# A nanobody against a DUF2442 protein

The target was a DUF2442 domain-containing protein from Saprospiraceae: MELIWLIKVEYVEDYKLKLFFNDNTIGIVDLRASFHGPIFEPLKEIEYFRKFKLNSWTVEWPNGADFSPEFLHSLAVQNKVELVNK

The starting nanobody, numbered sequentially along its chain, was: QVKLQESGGGLVQPGGSLRLSCASSVPISSFDAMGWYRQAPGKQRELVAGITREGVKPYADSVKGRFTISRDDAKNTVFLQMNSLTTEDTAVYYCNAIEYVYDKMYDYWGQGTQVTVSS

Predicted starting complex, target first:
Amino acid sequence: MELIWLIKVEYVEDYKLKLFFNDNTIGIVDLRASFHGPIFEPLKEIEYFRKFKLNSWTVEWPNGADFSPEFLHSLAVQNKVELVNK
Amino acid sequence: QVKLQESGGGLVQPGGSLRLSCASSVPISSFDAMGWYRQAPGKQRELVAGITREGVKPYADSVKGRFTISRDDAKNTVFLQMNSLTTEDTAVYYCNAIEYVYDKMYDYWGQGTQVTVSS
């Protein structure tokens, strides 16, 4: 069982982050559609969204909102496949 | 050429402590992340502890509270302090370093050091 963890994150634009994982996966993910529930409401404000930082495993915002590394990894892989297929 | 050299492994009784060291031939400030992995016979290699350039330190649940990763940039060395060892900690421990140059990942591995916890 190999753990996936986020080692580097860069802001791209809007609600998009470029994510660098420990398994040679890189992807640009659009998180706009993933803001489900009250803890994510502040992230809809772009200036708050841009306050992300790496925590021990993934990206986190000042109010404690985060996404699991596995979820982010699946988005990074999914977006890469979708771009190639278009 | 990047080289990583582990040391500090050995035989220890349950409840004991060991400190692993990983010396790098290049400045460790150049890496995006470093870490310790371990592999027991017949098992997949697993992350034990990591440290990013920003100093963020993930730990596997099984070692949290018992192991501490640290780095000394002046000595080009990363350490793993292992306390309260149990037989489940027996494995070969590998030092790892990762750097991304543009969108290309380069990862580097040491040869490993054996840790054996046995009474």
């Amino acid at each position: 069982m190999e753990l996936i963890w986020l080692i580097k994150v860069e802001y791209v634009e809007d609600y998009k982050l470029k994510l660098f994982f420990n398994d040679n996966t890189i992807g640009i993910v659009d998180l706009r559609a993933s803001f489900h529930g009250p803890i994510f409401e502040p992230l809809k404000e772009i200036e708050y969204f841009r306050k992300f930082k790496l925590n021990s495993w993934t990206v986190e915002w000042p109010n404690g909102a985060d996404f699991s590394p596995e979820f982010l990894h699946s988005l990074a892989v999914q977006n890469k496949v979708e771009l190639v297929n278009k | 050429q990047v080289k990583l050299q582990e040391s500090g492994g050995g035989l220890v009784q349950p409840g004991g402590s060991l400190r692993l060291s990983c010396a790098s031939s290049v400045p460790i400030s150049s890496f995006d992340a470093m870490g310790w992995y371990r592999q027991a016979p017949g098992k997949q290699r697993e992350l034990v502890a990591g440290i990013t350039r920003e100093g963020v330190k993930p730990y596997a649940d099984s070692v949290k509270g018992r192991f501490t990763i640290s780095r000394d940039d002046a000595k080009n060395t990363v350490f793993l302090q292992m306390n309260s060892l149990t037989t489940e900690d027996t494995a070969v421990y590998y030092c790892n370093a990762i750097e991304y140059v543009y969108d290309k990942m380069y990862d580097y591995w040491g040869q490993g050091t054996q840790v054996t916890v046995s009474s």

All structures and binding effects here came from computation, not from experiment.

## CDR2, CDR3 and their neighbors

The first candidate changed Val56 to Gly in CDR2 and Tyr100 to Glu in CDR3. Val56 had rested on the target's Asn55 and Ser56, while Tyr100 had covered its Ile7, Phe20 and Ile26 and hydrogen-bonded to its Phe21 backbone. The pair was predicted to boost binding greatly and became the reference, the design to beat. Glu100 formed a salt bridge with the target's Lys8, despite the like charge of its nearby Glu10. Gly56 made little contact, but binder Lys57 gained a hydrogen bond to the target's Ser56 backbone, perhaps because glycine let the loop settle. Either mutation could have driven the gain.

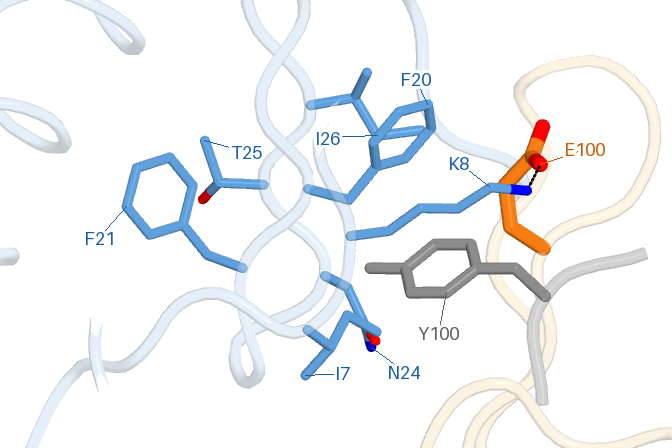
Tyr100 to Glu, with the old side chain gray, the new one orange, and target residues including Ile7, Lys8 and Phe20 blue. In every panel, a dashed line is a polar contact in that particular model; the description keeps to bonds found in a majority of the models.

Next came Ala33 to Phe, Pro58 to Val and Asp107 to Asn. On the target, Ala33 in CDR1 had touched Trp5 and Ile7, Pro58 had touched Trp5, Ser56 and Trp57, and Asp107 had grazed Asn24. Predicted binding fell sharply. Phe33 kept alanine's partners and Asn107 hydrogen-bonded to the target's Asn24, but Val58 held only the target's Trp57, which framework Leu47 no longer reached. Looser packing around the tryptophans may have been responsible.

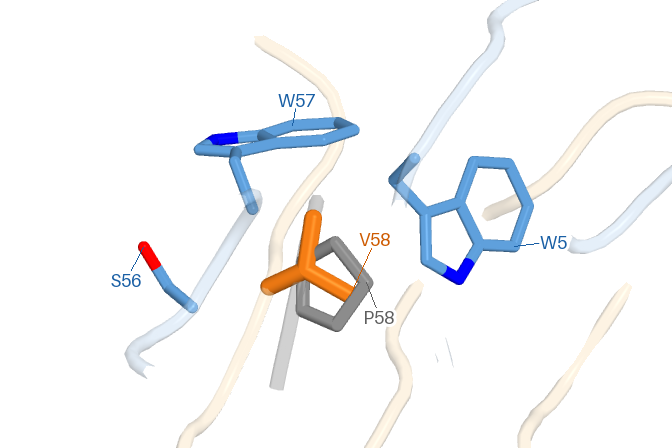
Pro58 to Val beside the target's Trp5, Ser56 and Trp57.

Another candidate combined Ala33 to Phe and Pro58 to Val, both facing the target's Trp5, with Glu100 to Tyr, replacing a partner of its Lys8. It was predicted to bind far worse. Tyr100 regained its original contacts, but the pose shifted, Val58 again missed the target's Trp5, and binder Asp32 also lost its salt bridge to Lys8. Restoring the ring evidently could not offset these changes.

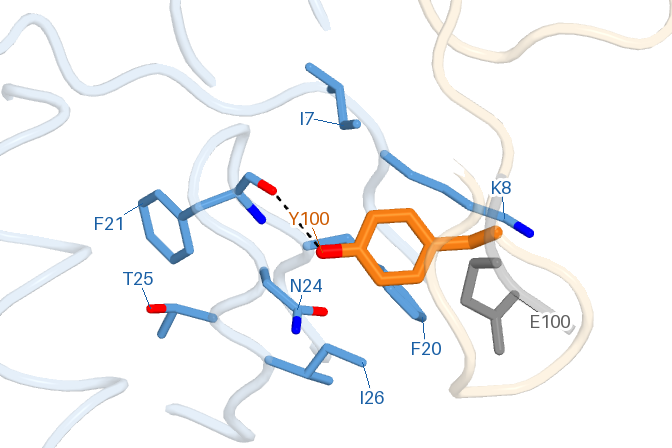
Glu100 to Tyr among the target's Ile7, Lys8, Phe20 and Ile26.

Ala33 to Phe, over the target's Trp5 and Ile7, was then joined by Tyr59 to Trp and Glu99 to Arg. Tyr59 had only brushed the target's Trp57, and Glu99 had no lasting partner. This set was predicted to diminish binding. Trp59 packed against the target's Trp57 while binder Leu47 lost it, so one contact may simply have replaced another. Arg99 found no steady partner.

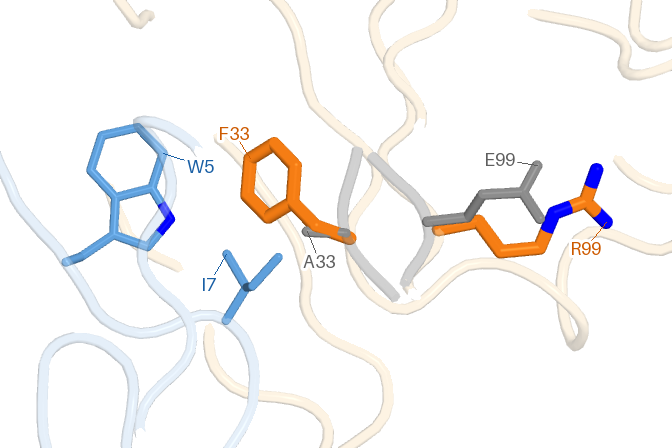
Ala33 to Phe and Glu99 to Arg, with the target's Trp5 and Ile7.

## Around the target's tryptophans

The next mutations were Gly50 to Leu, Pro58 to Glu and Ile98 to Thr. Gly50 had skimmed the target's Trp5, Pro58 had lain across both tryptophans, and Ile98 had met the target's Ile7 and Asn22. The candidate was predicted to bind much worse, and no reliable pose emerged. Crowding at position 50, a charge against aromatic rings and lost hydrophobic bulk at 98 were all plausible causes.

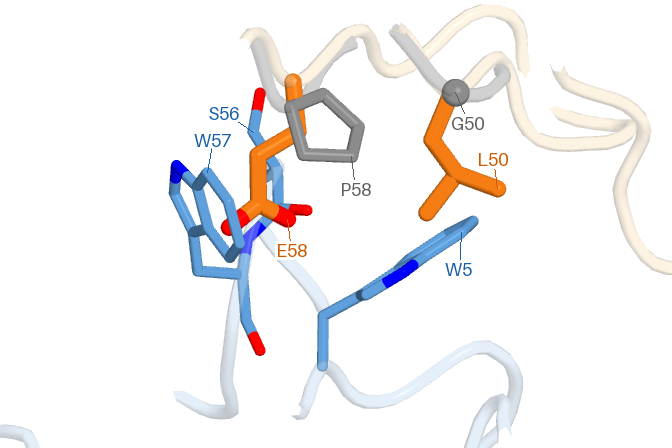
Pro58 to Glu and Gly50 to Leu, overlaid on the reference pose near the target's Trp5, Ser56 and Trp57.

Pro58 to Val and Glu100 to Tyr were also tried as a pair, replacing the proline on the target's tryptophans and the acid at its Lys8. Again, predicted binding dropped steeply. Tyr100 covered the target's Ile7, Phe20 and Ile26, and Val58 reached both tryptophans, but binder Leu47 and Glu54 lost the target's Trp57 and Leu54, respectively. Phe33 was thus not needed for a large loss, and Val58, common to several such losses, looked poorly suited to this reference.

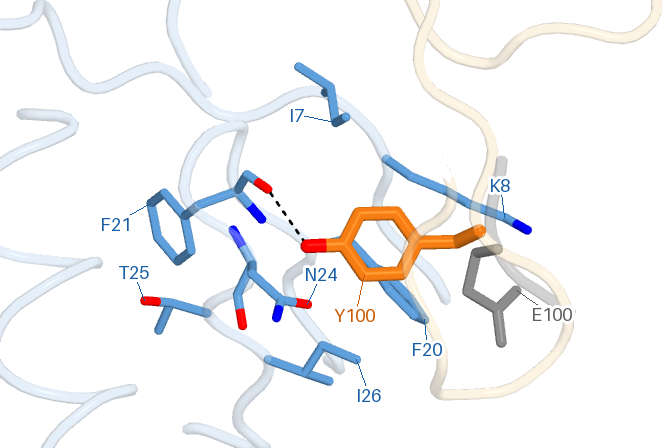
Glu100 to Tyr near the target's Lys8, Phe20, Phe21 and Ile26.

## CDR2 and the target's Lys18

Pro58 to Val was next paired with Asp103 to Gly. Pro58 had contacted the target's Trp5, Ser56 and Trp57, while Asp103 had formed a salt bridge with its Lys18 and leaned on its Val81. The combination was predicted to diminish binding greatly, and its pose was uncertain. Glycine has no side chain to offer a lysine, so CDR2 and CDR3 may have loosened together.

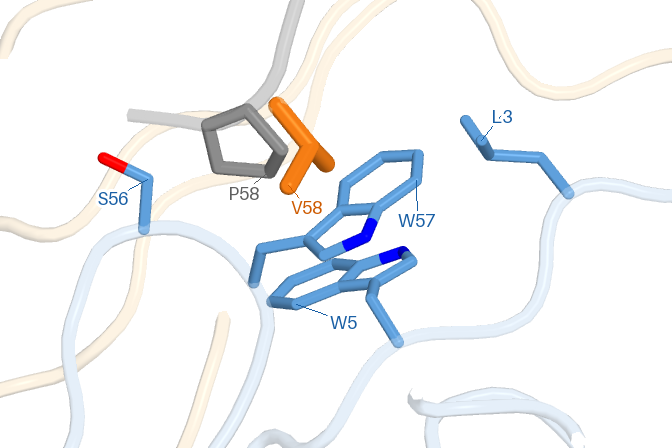
Pro58 to Val with the target's Leu3, Trp5, Ser56 and Trp57.

Asp103 to Asn altered the same partner of Lys18, alongside Tyr106 to Glu and Asp107 to His. Tyr106 had made no stable contact, and Asp107 had barely reached the target's Asn24. Predicted binding was essentially unchanged, and the reference stayed. Asn103 hydrogen-bonded to the target's Lys18, His107 did so to its Asn24, and Glu106 remained unengaged. A neutral polar partner may suffice for Lys18, although the other mutations could have masked a cost.

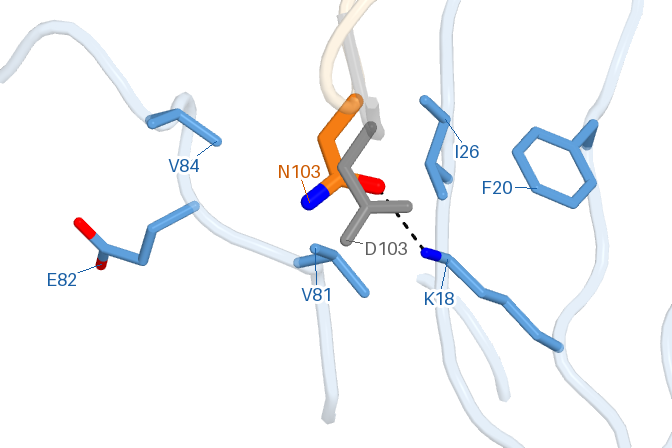
Asp103 to Asn beside the target's Lys18, Ile26 and Val81.

## CDR1, CDR2 and the CDR3 tip

A further candidate brought together Ala33 to Phe, Pro58 to Val and Tyr59 to Trp. Ala33 had touched the target's Trp5 and Ile7, Pro58 had spanned its tryptophans, and Tyr59 had grazed its Trp57. This trio was predicted to boost binding and became the reference. Phe33 kept alanine's partners, Val58 touched both tryptophans, Trp59 settled on the target's Ser56, and binder Thr52 reached its Leu54. Every mutation here had appeared in a losing candidate, but Val58 and Trp59 had never been combined, suggesting that these neighbors fit best together.

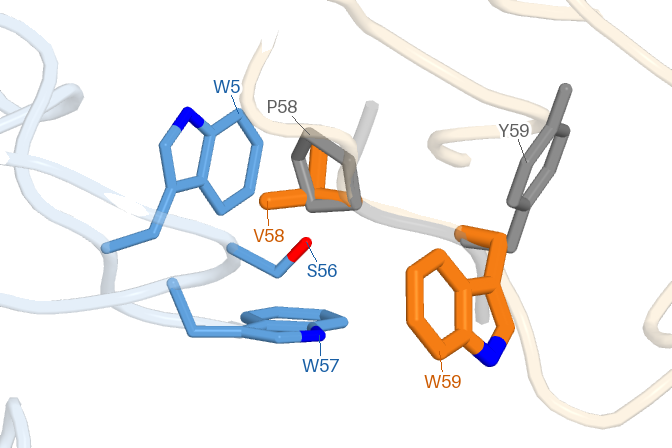
Pro58 to Val and Tyr59 to Trp at the target's Trp5, Ser56 and Trp57.

On this new reference came Glu99 to Arg, Glu100 to Tyr and Tyr102 to Glu. Glu99 had no regular partner, Glu100 had engaged the target's Lys8 and Phe20, and Tyr102 had brushed its Leu83. The candidate was predicted to bind about equally well and was not kept. Tyr100 recovered its hydrophobic patch and backbone hydrogen bond, while Arg99 and Glu102 made no steady contact. The salt bridges to Lys8 disappeared and binder Met105 lost the target's Ile7 and Phe20, so gains and losses may have cancelled.

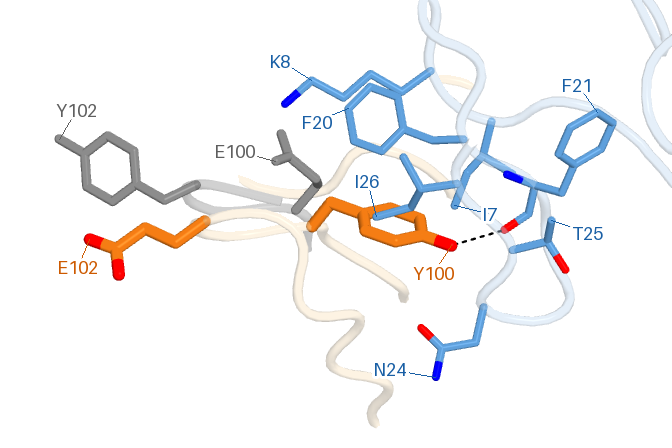
Glu100 to Tyr and Tyr102 to Glu, with the target's Ile7, Lys8, Phe20 and Ile26.

Gly56 to Pro, Val58 to Pro and Trp59 to Tyr followed. Gly56 had hardly touched the target, Val58 had packed on its tryptophans, and Trp59 on its Ser56. Together they were predicted to diminish binding. Pro56 met the target's Asn55, but Pro58 missed its Trp5 and Tyr59 only skimmed its Trp57. This fitted the idea of a useful Val58 and Trp59 pairing, though a stiffer backbone at 56 could also have hurt.

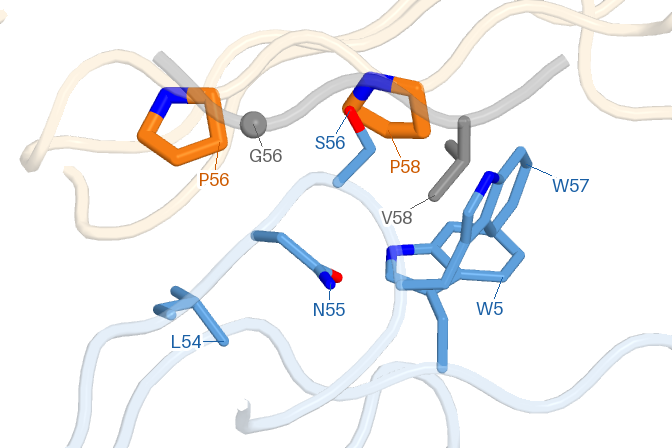
Val58 to Pro and Gly56 to Pro near the target's Trp5, Asn55, Ser56 and Trp57.

## Along the target's Leu54 and Ser56

Thr52 to Val, Trp59 to Leu and Asp103 to Leu replaced residues that had contacted the target's Leu54, Ser56 and Lys18, respectively. This candidate was predicted to bind far worse and could not be placed with confidence. Leucine cannot pair with a lysine's charge and is much smaller than tryptophan, so either leucine might have contributed.

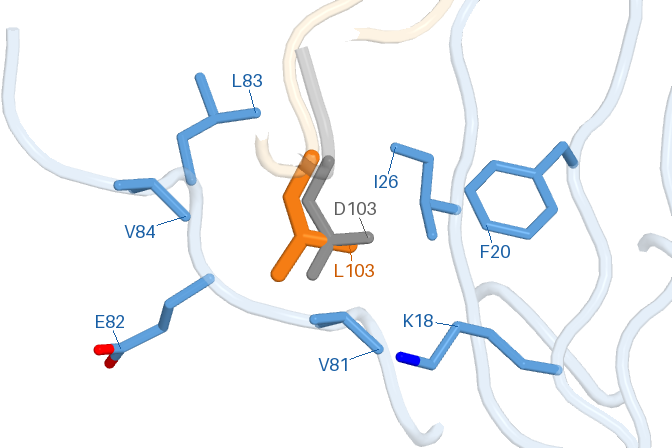
Asp103 to Leu with the target's Lys18, Ile26 and Leu83.

The next set was Phe33 to Ala, Glu54 to Asp and Lys57 to Ala. Phe33 had covered the target's Trp5 and Ile7, Glu54 had grazed its Leu54, and Lys57 had hydrogen-bonded to its Ser56 backbone. A large decline in binding was predicted. Ala33 kept only the target's Ile7, Asp54 had no steady partner, and the hydrogen bond vanished. Binder Thr52 and Trp59 also lost contacts, suggesting that the smaller side chains had unsettled CDR2.

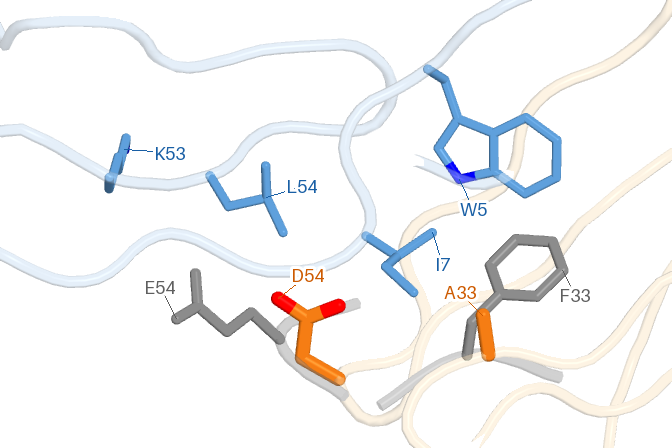
Phe33 to Ala and Glu54 to Asp, with the target's Trp5, Ile7 and Leu54.

Glu54 to Asp returned with Thr52 to Asn and Trp59 to Phe. Thr52 had packed on the target's Leu54, Glu54 had brushed it, and Trp59 had rested on the target's Ser56. Predicted binding was again much weaker. Asn52 hydrogen-bonded to the target's Asn55 backbone, Asp54 made only glancing contact, and Phe59 had no stable partner. The new bond apparently could not replace the lost packing.

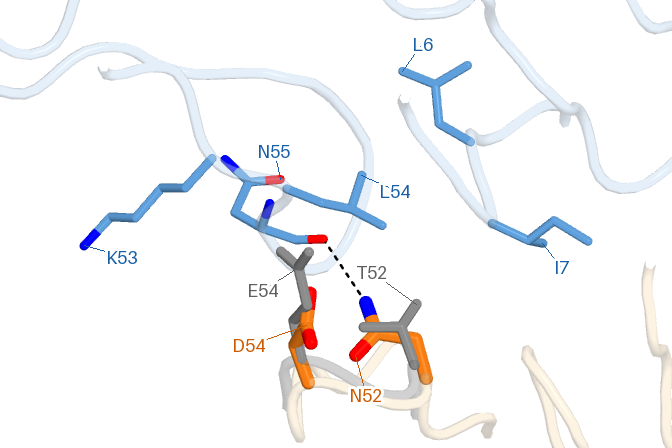
Thr52 to Asn and Glu54 to Asp near the target's Lys53, Leu54 and Asn55.

## CDR2 and the target's Phe20 patch

Another candidate carried Lys57 to His, Trp59 to Leu and Met105 to Leu. Lys57 and Trp59 had both engaged the target's Ser56, and Met105 had spread over its Ile7, Phe20, Asn24 and Ile26. These mutations were predicted to diminish binding severely. His57 lost the backbone hydrogen bond, Leu59 barely met the target's Trp57, and Leu105 no longer reached its Phe20. Binder Val58 also came off the target's Trp5, again hinting that it depended on Trp59.

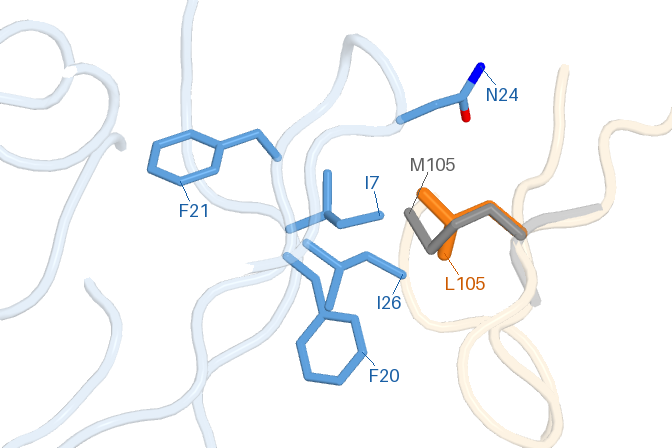
Met105 to Leu among the target's Ile7, Phe20, Asn24 and Ile26.

Glu100 to Tyr and Tyr102 to Glu were then combined with Asp107 to Asn. Glu100 had engaged the target's Lys8 and Phe20, while Tyr102 and Asp107 had only grazed its Leu83 and Asn24. The candidate was predicted to bind better and became the reference. Tyr100 packed on the target's Ile7, Phe20 and Ile26 and hydrogen-bonded to the backbone of both Phe21 and Asn24, perhaps outweighing the lost salt bridges to Lys8. Neither Glu102 nor Asn107 held a steady contact. The earlier, neutral version had Arg99 and Asp107, and contacts at those positions did not explain the difference.

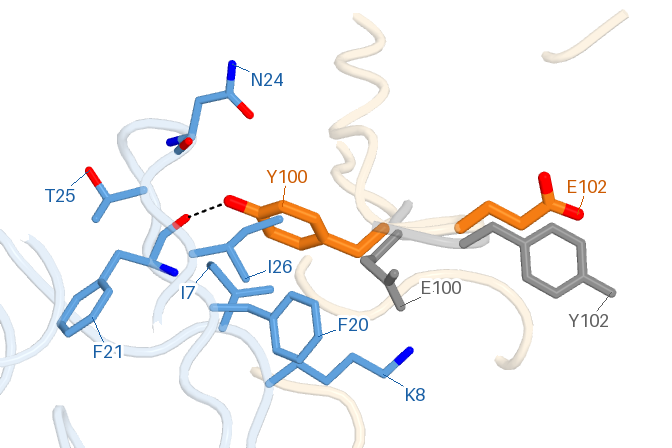
Glu100 to Tyr and Tyr102 to Glu, with the target's Ile7, Phe20, Phe21, Asn24 and Ile26.

## What this target wants

That last candidate was the best overall and was predicted to bind far better than the start. It carried Phe33, Gly56, Val58, Trp59, Glu102 and Asn107, with the original Tyr100 restored: QVKLQESGGGLVQPGGSLRLSCASSVPISSFDFMGWYRQAPGKQRELVAGITREGGKVWADSVKGRFTISRDDAKNTVFLQMNSLTTEDTAVYYCNAIEYVEDKMYNYWGQGTQVTVSS

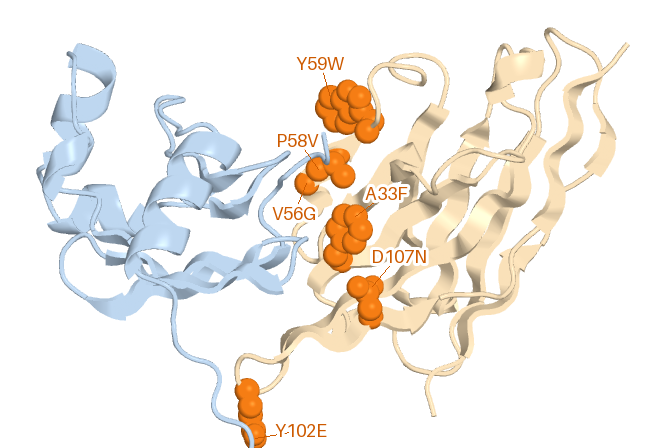
The final complex, with the target pale blue, the binder pale orange and side chains that differ from the start as orange spheres.

The predictions favored hydrophobic cover for the target's Trp5, Ile7 and Trp57, supplied by binder Phe33, Leu47, Ile98 and the Val58 and Trp59 pair. They also favored the CDR2 arrangement with small, flexible Gly56, with Thr52 and Glu54 against the target's Leu54, and with the Lys57 hydrogen bond to its Ser56 backbone.

In CDR3, position 100 could take an acid for the target's Lys8 or, in the final setting, a tyrosine for its Ile7, Phe20 and Ile26 patch, with Met105 nearby. The target's Lys18 suited a polar partner at 103, either Asp or Asn.

The predictions argued against Val58 without Trp59, shrinking Trp59 in that pair, replacing Lys57, shortening Glu54, and putting Gly or Leu at 103. Because every candidate carried several mutations, these preferences are best read as applying to combinations.